# Substitutions in a nanobody against an Allofrancisella protein

Target, a 4'-phosphopantetheinyl transferase domain-containing protein from Allofrancisella: MQNVYIFILATKNFTPIGIAKVLKDRFSIEISPNQKSFSNFIRYWVFSEYFKIKNPLFYVDDNNKPFLISSKDFKFSISHTTETVVIAVANNDIGIDVENINIKRKFLNVAERYFNERESQILRESSNLDKDFYTLWTLKEAQVKRNGLGIAYGFAEAKFSRNNRSWHSDNYPNDFFSFEKNEDIFSVCSKNIANKNISVFNIIEDFSFQEFKIA

Starting nanobody, numbered sequentially rather than by an antibody scheme: QVQLQESGGGLVQAGGSLRLSCAASEHWSRIRVMGWFRQAPGKEREFVAAIILKSGNTYYADSVKGRFTISRDNAKRTQYLQMSSLKPEDTAVYYCAAVARRTWSGNKEHYGYWGQGTQVTVSS

Structure prediction before any mutation:
């Protein structure tokens, strides 16, 4: 049975200069120390140090979406907030999205624009609008990233309902996994993920992997 | 559907050369990446080389850098792996692989199309 692996990095625990140095020293990658350094770091570090792919090679397409060109076995998706970077890795197509619930928005206006009427009504009736909005948003984004459809078209295809405080996909009932960590909401979309082993790790200050158990 | 057919494998002495070919019979314009993987007996299939069809940029495993060259011929809808300075450790079944978009199935950034493989045997 194939596993799903999720790796989380809190950017406050690292510096862009330090990350760029690791990229240069270990992988011969020259990149300016900036926000993109964390996304580059996490994919190189995870495939090299966890999955033991010597010298992982990436092709980056015109949309700045990287593909691991040197492996037939692994697919991945990366997402970030201001302070968090996450990568999800599987053997099947996979999408991940992360959002911080403390970022305030005109949630119902955004829902009216991007979500269907049933979903919008769930949000109008919500007792925890911020959390429900970001849970639904991240579920839809994860599906769009798995399928590659983009927000405008892909959100129409990504339909969800809510029952007993759980979100359920209309079209892919076994393909979603969501969790919270430190007020970030994460949603992952991959075939049959509901029935797979899911391992979640923090990348900590010495770059080692520390397992995080989801309650 | 993208369909891939390898040719050019065989028996060669160490230090020798072979050229592998992989033709795509359909949907060449949808192919973004062509590559080669190999599988020695009792081992997992491993990456050898890849070429980006649009740009011509190439990628190689460390074990073959400087000895193998991947190229493409768009008119013949074919990619090639020129193997030189062959070693017994290069003995494997070589598989052509492709990354291509499907019509409306979203992003399929992985090797979804494979040939049947061609045997390369390098005598010691």
């Amino acid at each position: 049975m194939q596993n799903v692996y999720i790796f989380i990095l809190a950017t406050k625990n690292f510096t862009p200069i330090g990350i760029a140095k690791v990229l240069k020293d270990r992988f011969s990658i020259e990149i300016s120390p900036n926000q993109k350094s964390f996304s580059n770091f996490i994919r190189y570090w995870v495939f090299s140090e966890y999955f033991k792919i010597k010298n992982p090679l990436f092709y980056v397409d015109d949309n700045n979406k990287p593909f691991l060109i040197s492996s037939k076995d692994f697919k991945f998706s990366i997402s970030h907030t201001t302070e968090t970077v996450v990568i999800a890795v599987a053997n099947n197509d996979i999408g991940i999205d992360v959002e911080n619930i403390n970022i305030k928005r005109k949630f119902l206006n955004v829902a009216e624009r991007y979500f269907n009427e049933r979903e919008s009504q769930i949000l109008r009736e919500s007792s925890n609008l911020d959390k429900d909005f970001y849970t639904l948003w991240t579920l839809k984004e994860a599906q769009v990233k798995r399928n590659g459809l983009g927000i405008a078209y892909g959100f129409a295809e990504a339909k969800f309902s809510r029952n007993n405080r759980s979100w359920h996909s209309d079209n892919y009932p076994n393909d979603f996994f969501s969790f919270e960590k430190n007020e970030d909401i994460f949603s992952v979309c991959s075939k049959n993920i509901a029935n797979k082993n899911i391992s979640v790790f923090n990348i900590i200050e010495d770059f080692s992997f520390q397992e995080f158990k989801i309650a | 559907q993208v369909q891939l057919q390898e040719s050019g494998g065989g028996l060669v002495q160490a230090g020798g050369s072979l050229r592998l070919s992989c033709a795509a019979s359909e949907h060449w314009s949808r192919i973004r990446v062509m590559g080669w993987f190999r599988q020695a007996p009792g081992k997992e299939r491993e990456f050898v080389a890849a070429i980006i069809l649009k740009s011509g940029n190439t990628y190689y495993a460390d074990s073959v850098k400087g000895r193998f060259t991947i190229s493409r011929d768009n008119a013949k809808r074919t990619q090639y792996l020129q193997m030189s300075s062959l070693k017994p450790e290069d003995t494997a079944v070589y598989y052509c692989a492709a990354v291509a978009r499907r019509t409306w199935s979203g992003n399929k950034e992985h090797y979804g199309y494979w040939g049947q493989g061609t045997q390369v045997t390098v005598s010691s």

All structures and changes in binding described here were computed, not measured.

## Mutant 1

The first mutant combined I52L in CDR2 with G106P and Y111W in CDR3. Ile52 had rested on target Tyr59, Gly106 had grazed target Asn147 and Gly148, and Tyr111 had packed against target Phe67 and Ile69, hydrogen-bonding to the latter's backbone.

The combination was predicted to destabilize the complex severely. No reliable pose emerged, so the starting design remained the incumbent, the best so far. Losing the tyrosine hydroxyl or stiffening the loop with proline could have contributed.

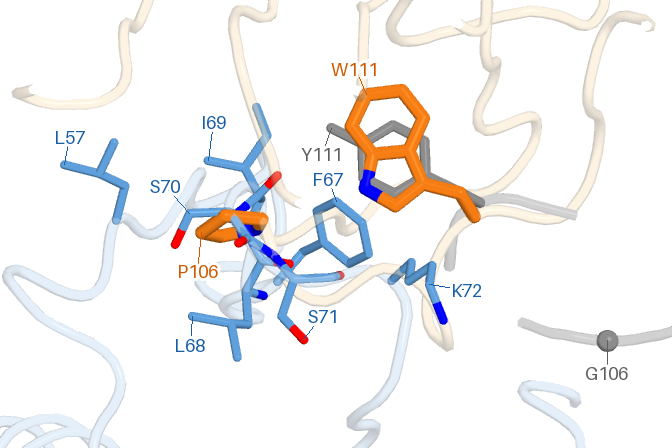
Y111W and G106P overlaid on the earlier pose near target Phe67 and Ile69, with old side chains gray, new ones orange and target residues blue. Only one of the repeated predictions is pictured each time, with dashes for its possible hydrogen bonds; the description keeps to bonds found in a majority of the models.

## Mutant 2

V33Y enlarged a CDR1 residue that lay against target Ile69. By the model, this mutant was far less likely to bind. It could not be placed with confidence, perhaps because a space suited to valine could not take a ring.

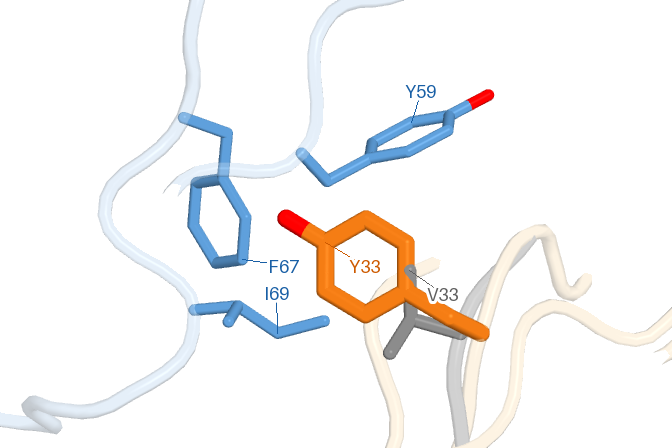
V33Y overlaid on the earlier pose, with target Tyr59, Phe67 and Ile69.

## Mutant 3

N107K replaced a CDR3 asparagine that only brushed target Lys65 and Gly148. It was expected to hurt badly. No credible pose was found, and such faint original contacts do not explain why.

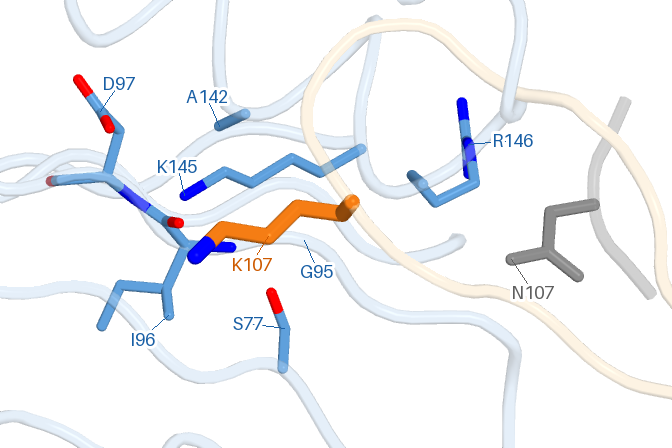
N107K overlaid on the earlier pose, with target Asp97, Lys145 and Arg146.

## Mutant 4

S105G, G106M and Y111F all fell in CDR3. Ser105 had skimmed target Asn147, Gly106 had skimmed Asn147 and Gly148, and Tyr111 had its ring on target Phe67 and Ile69 and a hydrogen bond to the Ile69 backbone.

Strong destabilization was predicted, and the pose was uncertain. Moving a glycine may have changed how the loop turned, but the missing hydroxyl was also a suspect.

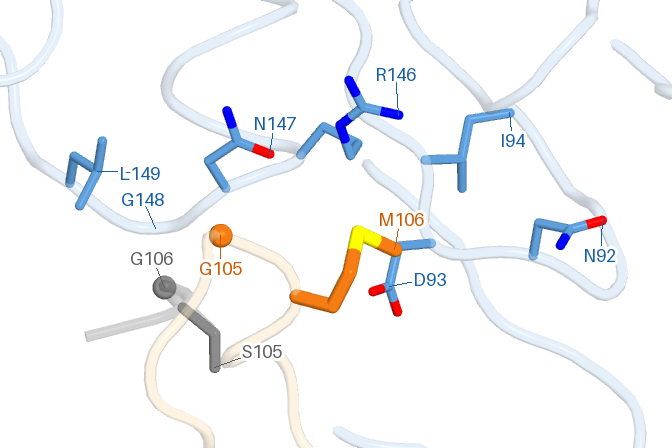
G106M and S105G overlaid on the earlier pose, with target Arg146 through Leu149.

## Mutant 5

R32G in CDR1 came with N107V and Y111F. Arg32 had formed a salt bridge with target Asp61, Asn107 had lightly touched target Lys65 and Gly148, and Tyr111 had held target Phe67 and Ile69.

The model made binding far less likely and offered no dependable pose. Both the arginine's charge and the tyrosine's hydroxyl were gone, and their effects could not be separated.

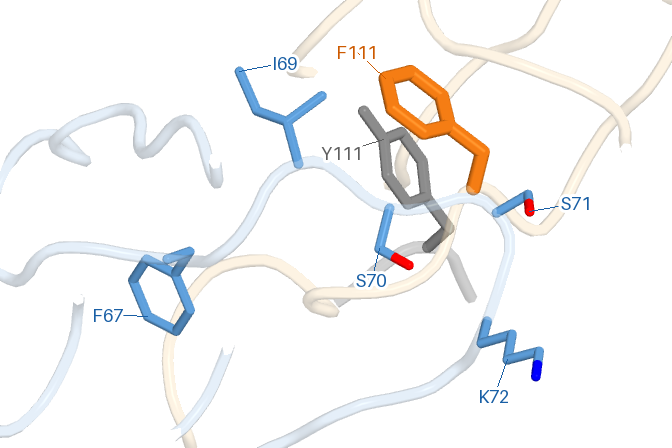
Y111F beside target Phe67 and Ile69 through Lys72.

## Mutant 6

E109N changed a CDR3 glutamate that packed on target Phe67, close to target Asp61. The substitution was predicted to stabilize the complex, and this mutant became the incumbent.

Asn109 kept the Phe67 contact. The likely benefit was relief of repulsion, since a neutral amide had replaced one of two neighboring negative charges.

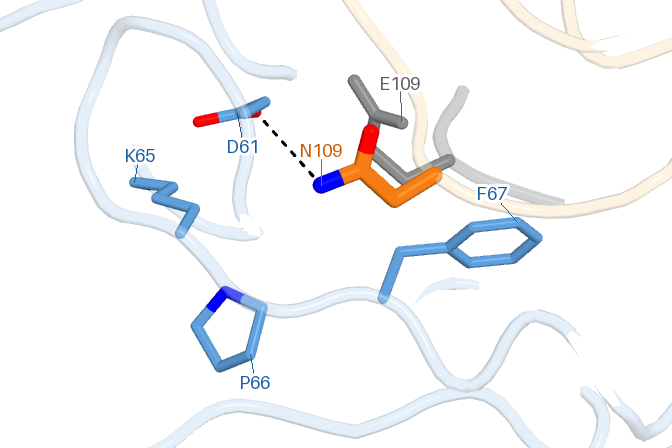
E109N with target Asp61, Lys65 and Phe67.

## Mutant 7

N107S and G112W were made together in CDR3. Asn107 had glancing contacts with target Asn63, Asn147 and Gly148, while Gly112 had no persistent partner. The pair was expected to help greatly and was carried forward.

Ser107 hydrogen-bonded to the target's Asn147 backbone, and Trp112 spread across target Phe67, Ile69 and Lys72. The pose shifted. Binder Arg32 traded its salt bridge with target Asp61 for packing on target Tyr59, and binder Lys108 made a backbone-to-backbone hydrogen bond with target Gly148. Binder Ala50 left target Ile69. A salt bridge from binder Lys54 to target Asp62 disappeared, while one from binder Asp62 to target Lys54 formed.

Covering a hydrophobic patch with a large ring was a plausible source of the gain, though serine may have shared the credit.

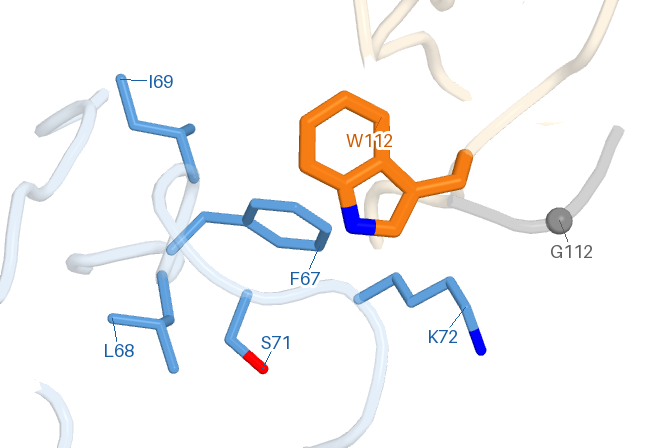
G112W with target Phe67, Ile69 and Lys72.

## Mutant 8

K54N shortened a CDR2 lysine that now only just reached target Asp62. Predicted binding was essentially unchanged, and the incumbent stayed. Asn54 had no lasting target contact, suggesting that the lysine contributed little in this pose.

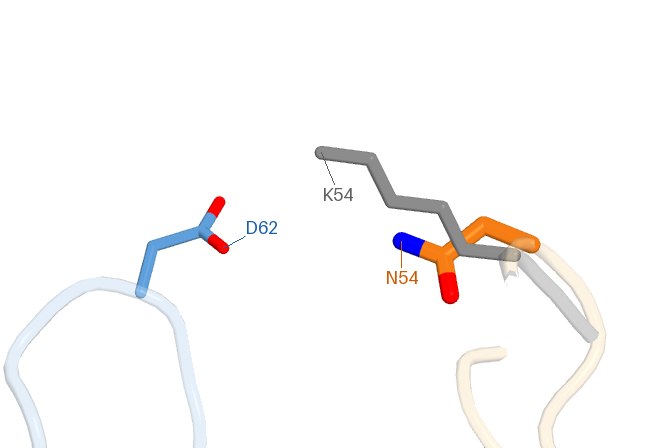
K54N with target Asp62.

## Mutant 9

V99L and S107L placed leucines in CDR3, where Val99 had packed on target Phe67 and Ser107 had hydrogen-bonded to the target's Asn147 backbone. Together they were predicted to destabilize the complex markedly.

Leu99 merely grazed target Tyr59, Phe67 and Ile69, and Leu107 exchanged the hydrogen bond for packing on target Leu149. Binder Tyr59 gained contact with target Ile69, but Trp112 lost Phe67. The longer residue at 99 may have disrupted the fit around that ring.

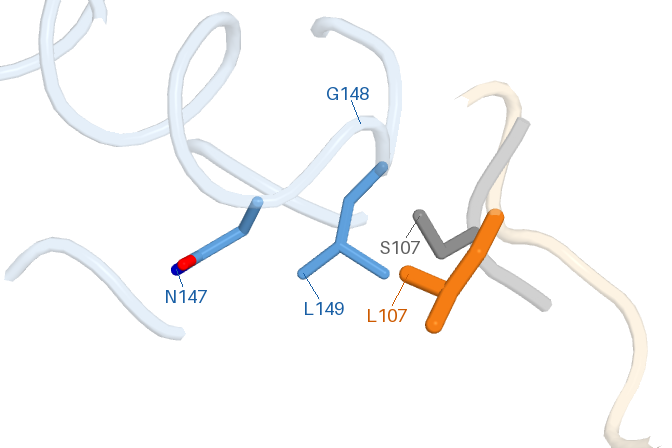
S107L with target Asn147, Gly148 and Leu149.

## Mutant 10

V99Q and W112S made two hydrophobic positions polar. Both Val99 and Trp112 had contacted target Phe67, with the tryptophan also covering Ile69 and Lys72. This mutant was far less likely to bind, by the model.

Gln99 still touched Phe67, but Ser112 made no stable contact. The pose moved, binder Arg32 returned from target Tyr59 to Asp61, and Ser107 lost its hydrogen bond. This suggested that the large ring had helped hold the pose, although the glutamine could also have mattered.

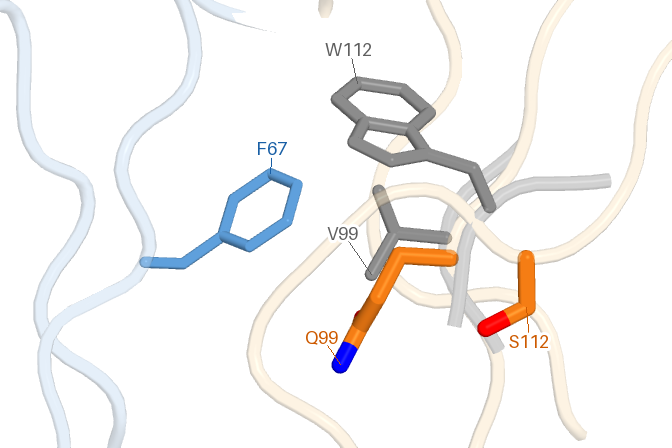
W112S and V99Q near target Phe67, with the old binder overlaid on the new pose.

## Mutant 11

W112F put a smaller aromatic in place of the tryptophan lying on target Phe67, Ile69 and Lys72. It was expected neither to help nor to hurt, so tryptophan was retained.

Phe112 reached the same residues, though binder Phe47 lost contact with target Ile69. The patch apparently accepted either ring.

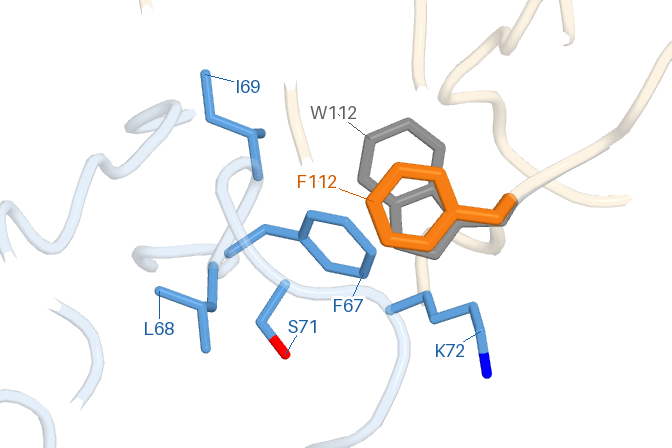
W112F with target Phe67, Ile69 and Lys72.

## Mutant 12

V99P and S107G replaced the valine on target Phe67 and the serine bonded to the target's Asn147 backbone. They were expected to hurt severely.

No trustworthy pose resulted. Proline lacks a backbone NH and restricts the chain, whereas glycine loosens it, so either might have disturbed the shape of CDR3.

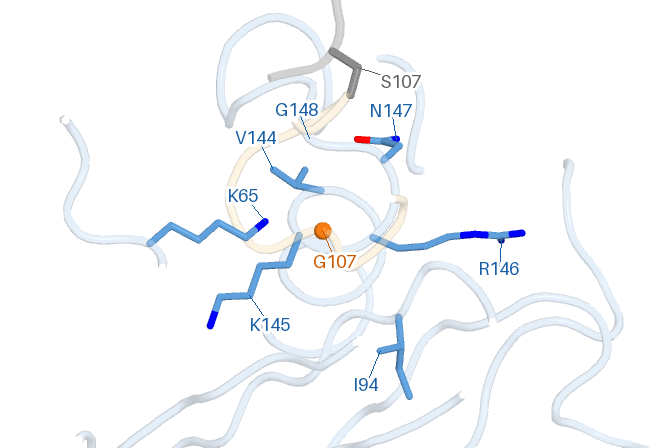
S107G overlaid on the earlier pose, with target Lys145 through Gly148.

## Mutant 13

S55N in CDR2 accompanied W104S and H110L in CDR3. Ser55 and Trp104 had no regular target contacts, while His110 lay against target Asp61 and Phe67. The set was predicted to stabilize the complex and gave the new incumbent.

Asn55 and Ser104 stayed clear of the target. Leu110 packed on target Tyr59 and Phe67, and its backbone hydrogen-bonded to target Lys75. Binder Lys54 regained its salt bridge with target Asp62, while Asn109 lost a hydrogen bond to target Lys65. A nonpolar side chain against two aromatic rings was the most direct explanation, but leucine was not tested alone.

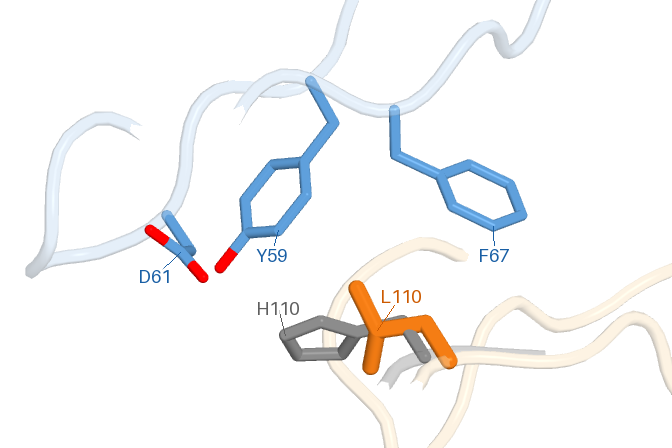
H110L with target Tyr59, Asp61 and Phe67.

## Mutant 14

K108R exchanged basic side chains at a residue whose backbone hydrogen-bonded to that of target Gly148. Predicted stability hardly moved, and lysine stayed. Arg108 made the same bond, as would be expected of a main-chain contact.

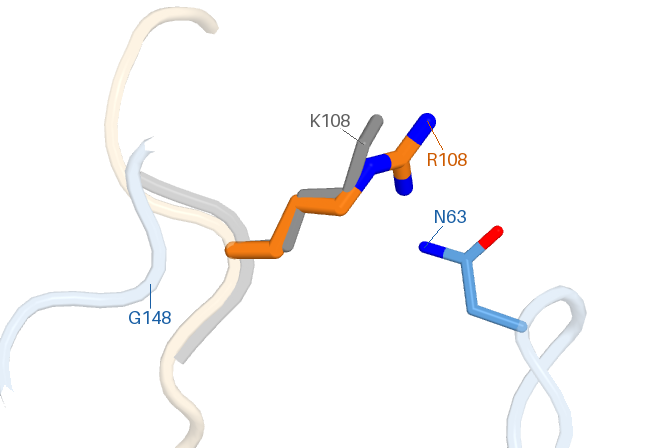
K108R with target Asn63 and Gly148.

## Mutant 15

S107K replaced the serine hydrogen-bonded to the target's Asn147 backbone. By the model, binding was about equally likely, so the incumbent stood.

Lys107 packed on target Leu149 instead, and Asn109 gained hydrogen bonds to target Asp93 and the Gly148 backbone, perhaps compensating. Lysine here had been very damaging in mutant 3, so its effect seemed to depend on the surrounding loop and pose. This tolerance also pointed tentatively to position 99 as the problem in mutant 9.

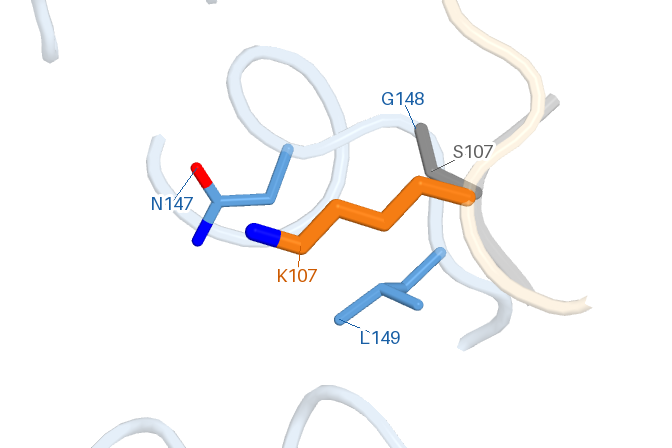
S107K with target Asn147, Gly148 and Leu149.

## Mutant 16

N109H changed an asparagine that by now hydrogen-bonded to the backbone of target Arg146, in a helix. It was predicted to destabilize the complex.

His109 nevertheless bonded to the backbones of target Lys145, Arg146 and Gly148 and packed on Asn147 and Gly148. Binder Lys54 lost its salt bridge to target Asp62, but the contacts did not clearly explain the result. Accommodating the ring may have strained the loop.

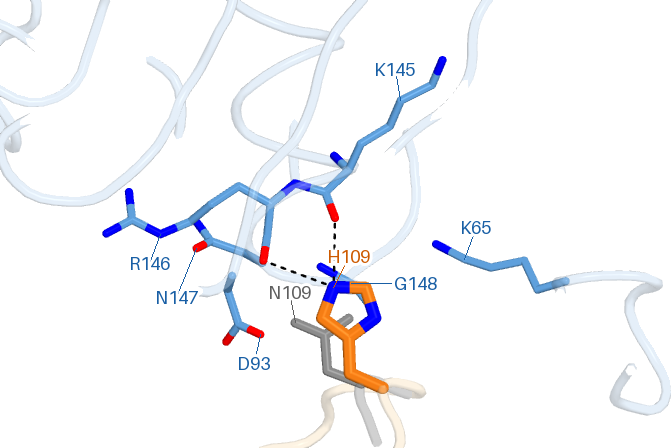
N109H with target Lys145 through Gly148.

## Mutant 17

K108Y, N109Y and L110D altered consecutive CDR3 residues. Lys108 and Asn109 had bonded to the backbones of target Gly148 and Arg146, respectively, and Leu110 had engaged target Tyr59, Phe67 and Lys75.

Binding became far less likely, by the model, and no convincing pose remained. Two bulky rings might have crowded the site, and aspartate would be a poor partner for an aromatic patch.

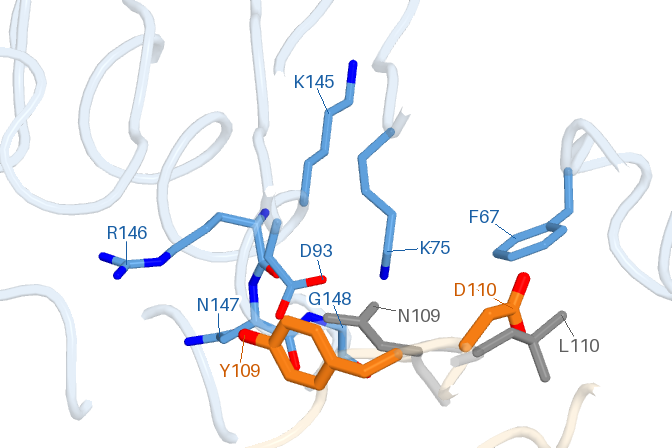
N109Y and L110D overlaid on the earlier pose, with target Phe67, Lys75, Asp93 and Arg146.

## What the predictions favor

The best design was mutant 13, carrying S55N, W104S, N107S, E109N, H110L and G112W. It had a confidently modelled interface and was predicted to be far more likely to bind than the start.

Final sequence: QVQLQESGGGLVQAGGSLRLSCAASEHWSRIRVMGWFRQAPGKEREFVAAIILKNGNTYYADSVKGRFTISRDNAKRTQYLQMSSLKPEDTAVYYCAAVARRTSSGSKNLYWYWGQGTQVTVSS

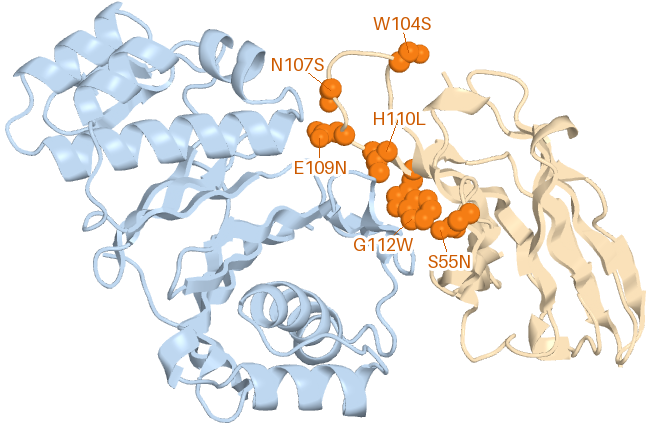
The final complex, with the target pale blue, the binder pale orange and side chains that differ from the start as orange spheres.

The predictions favored nonpolar coverage of target Tyr59, Phe67 and Ile69, with valine at binder positions 33 and 99, leucine at 110, and tryptophan or phenylalanine at 112. Binder framework residues Phe37, Arg45, Phe47 and Trp114, never varied, extended the interface over target Leu57 and Ser70 through Lys72. Binder Tyr111 ended up against target Lys75 and Asp93, though it was never substituted alone.

Along the target backbone from Arg146 to Gly148, the model favored hydrogen bonds from binder residues 107 to 109. A small neutral amide suited 109, while 107 accepted serine or lysine in the final setting and 108 accepted lysine or arginine. The predictions argued against an acid or histidine at 109 and, in the starting pose, tyrosine at 33. With less certainty, because these came in combinations, they also disfavored replacing Val99, putting a charge at 110 or removing the ring at 112.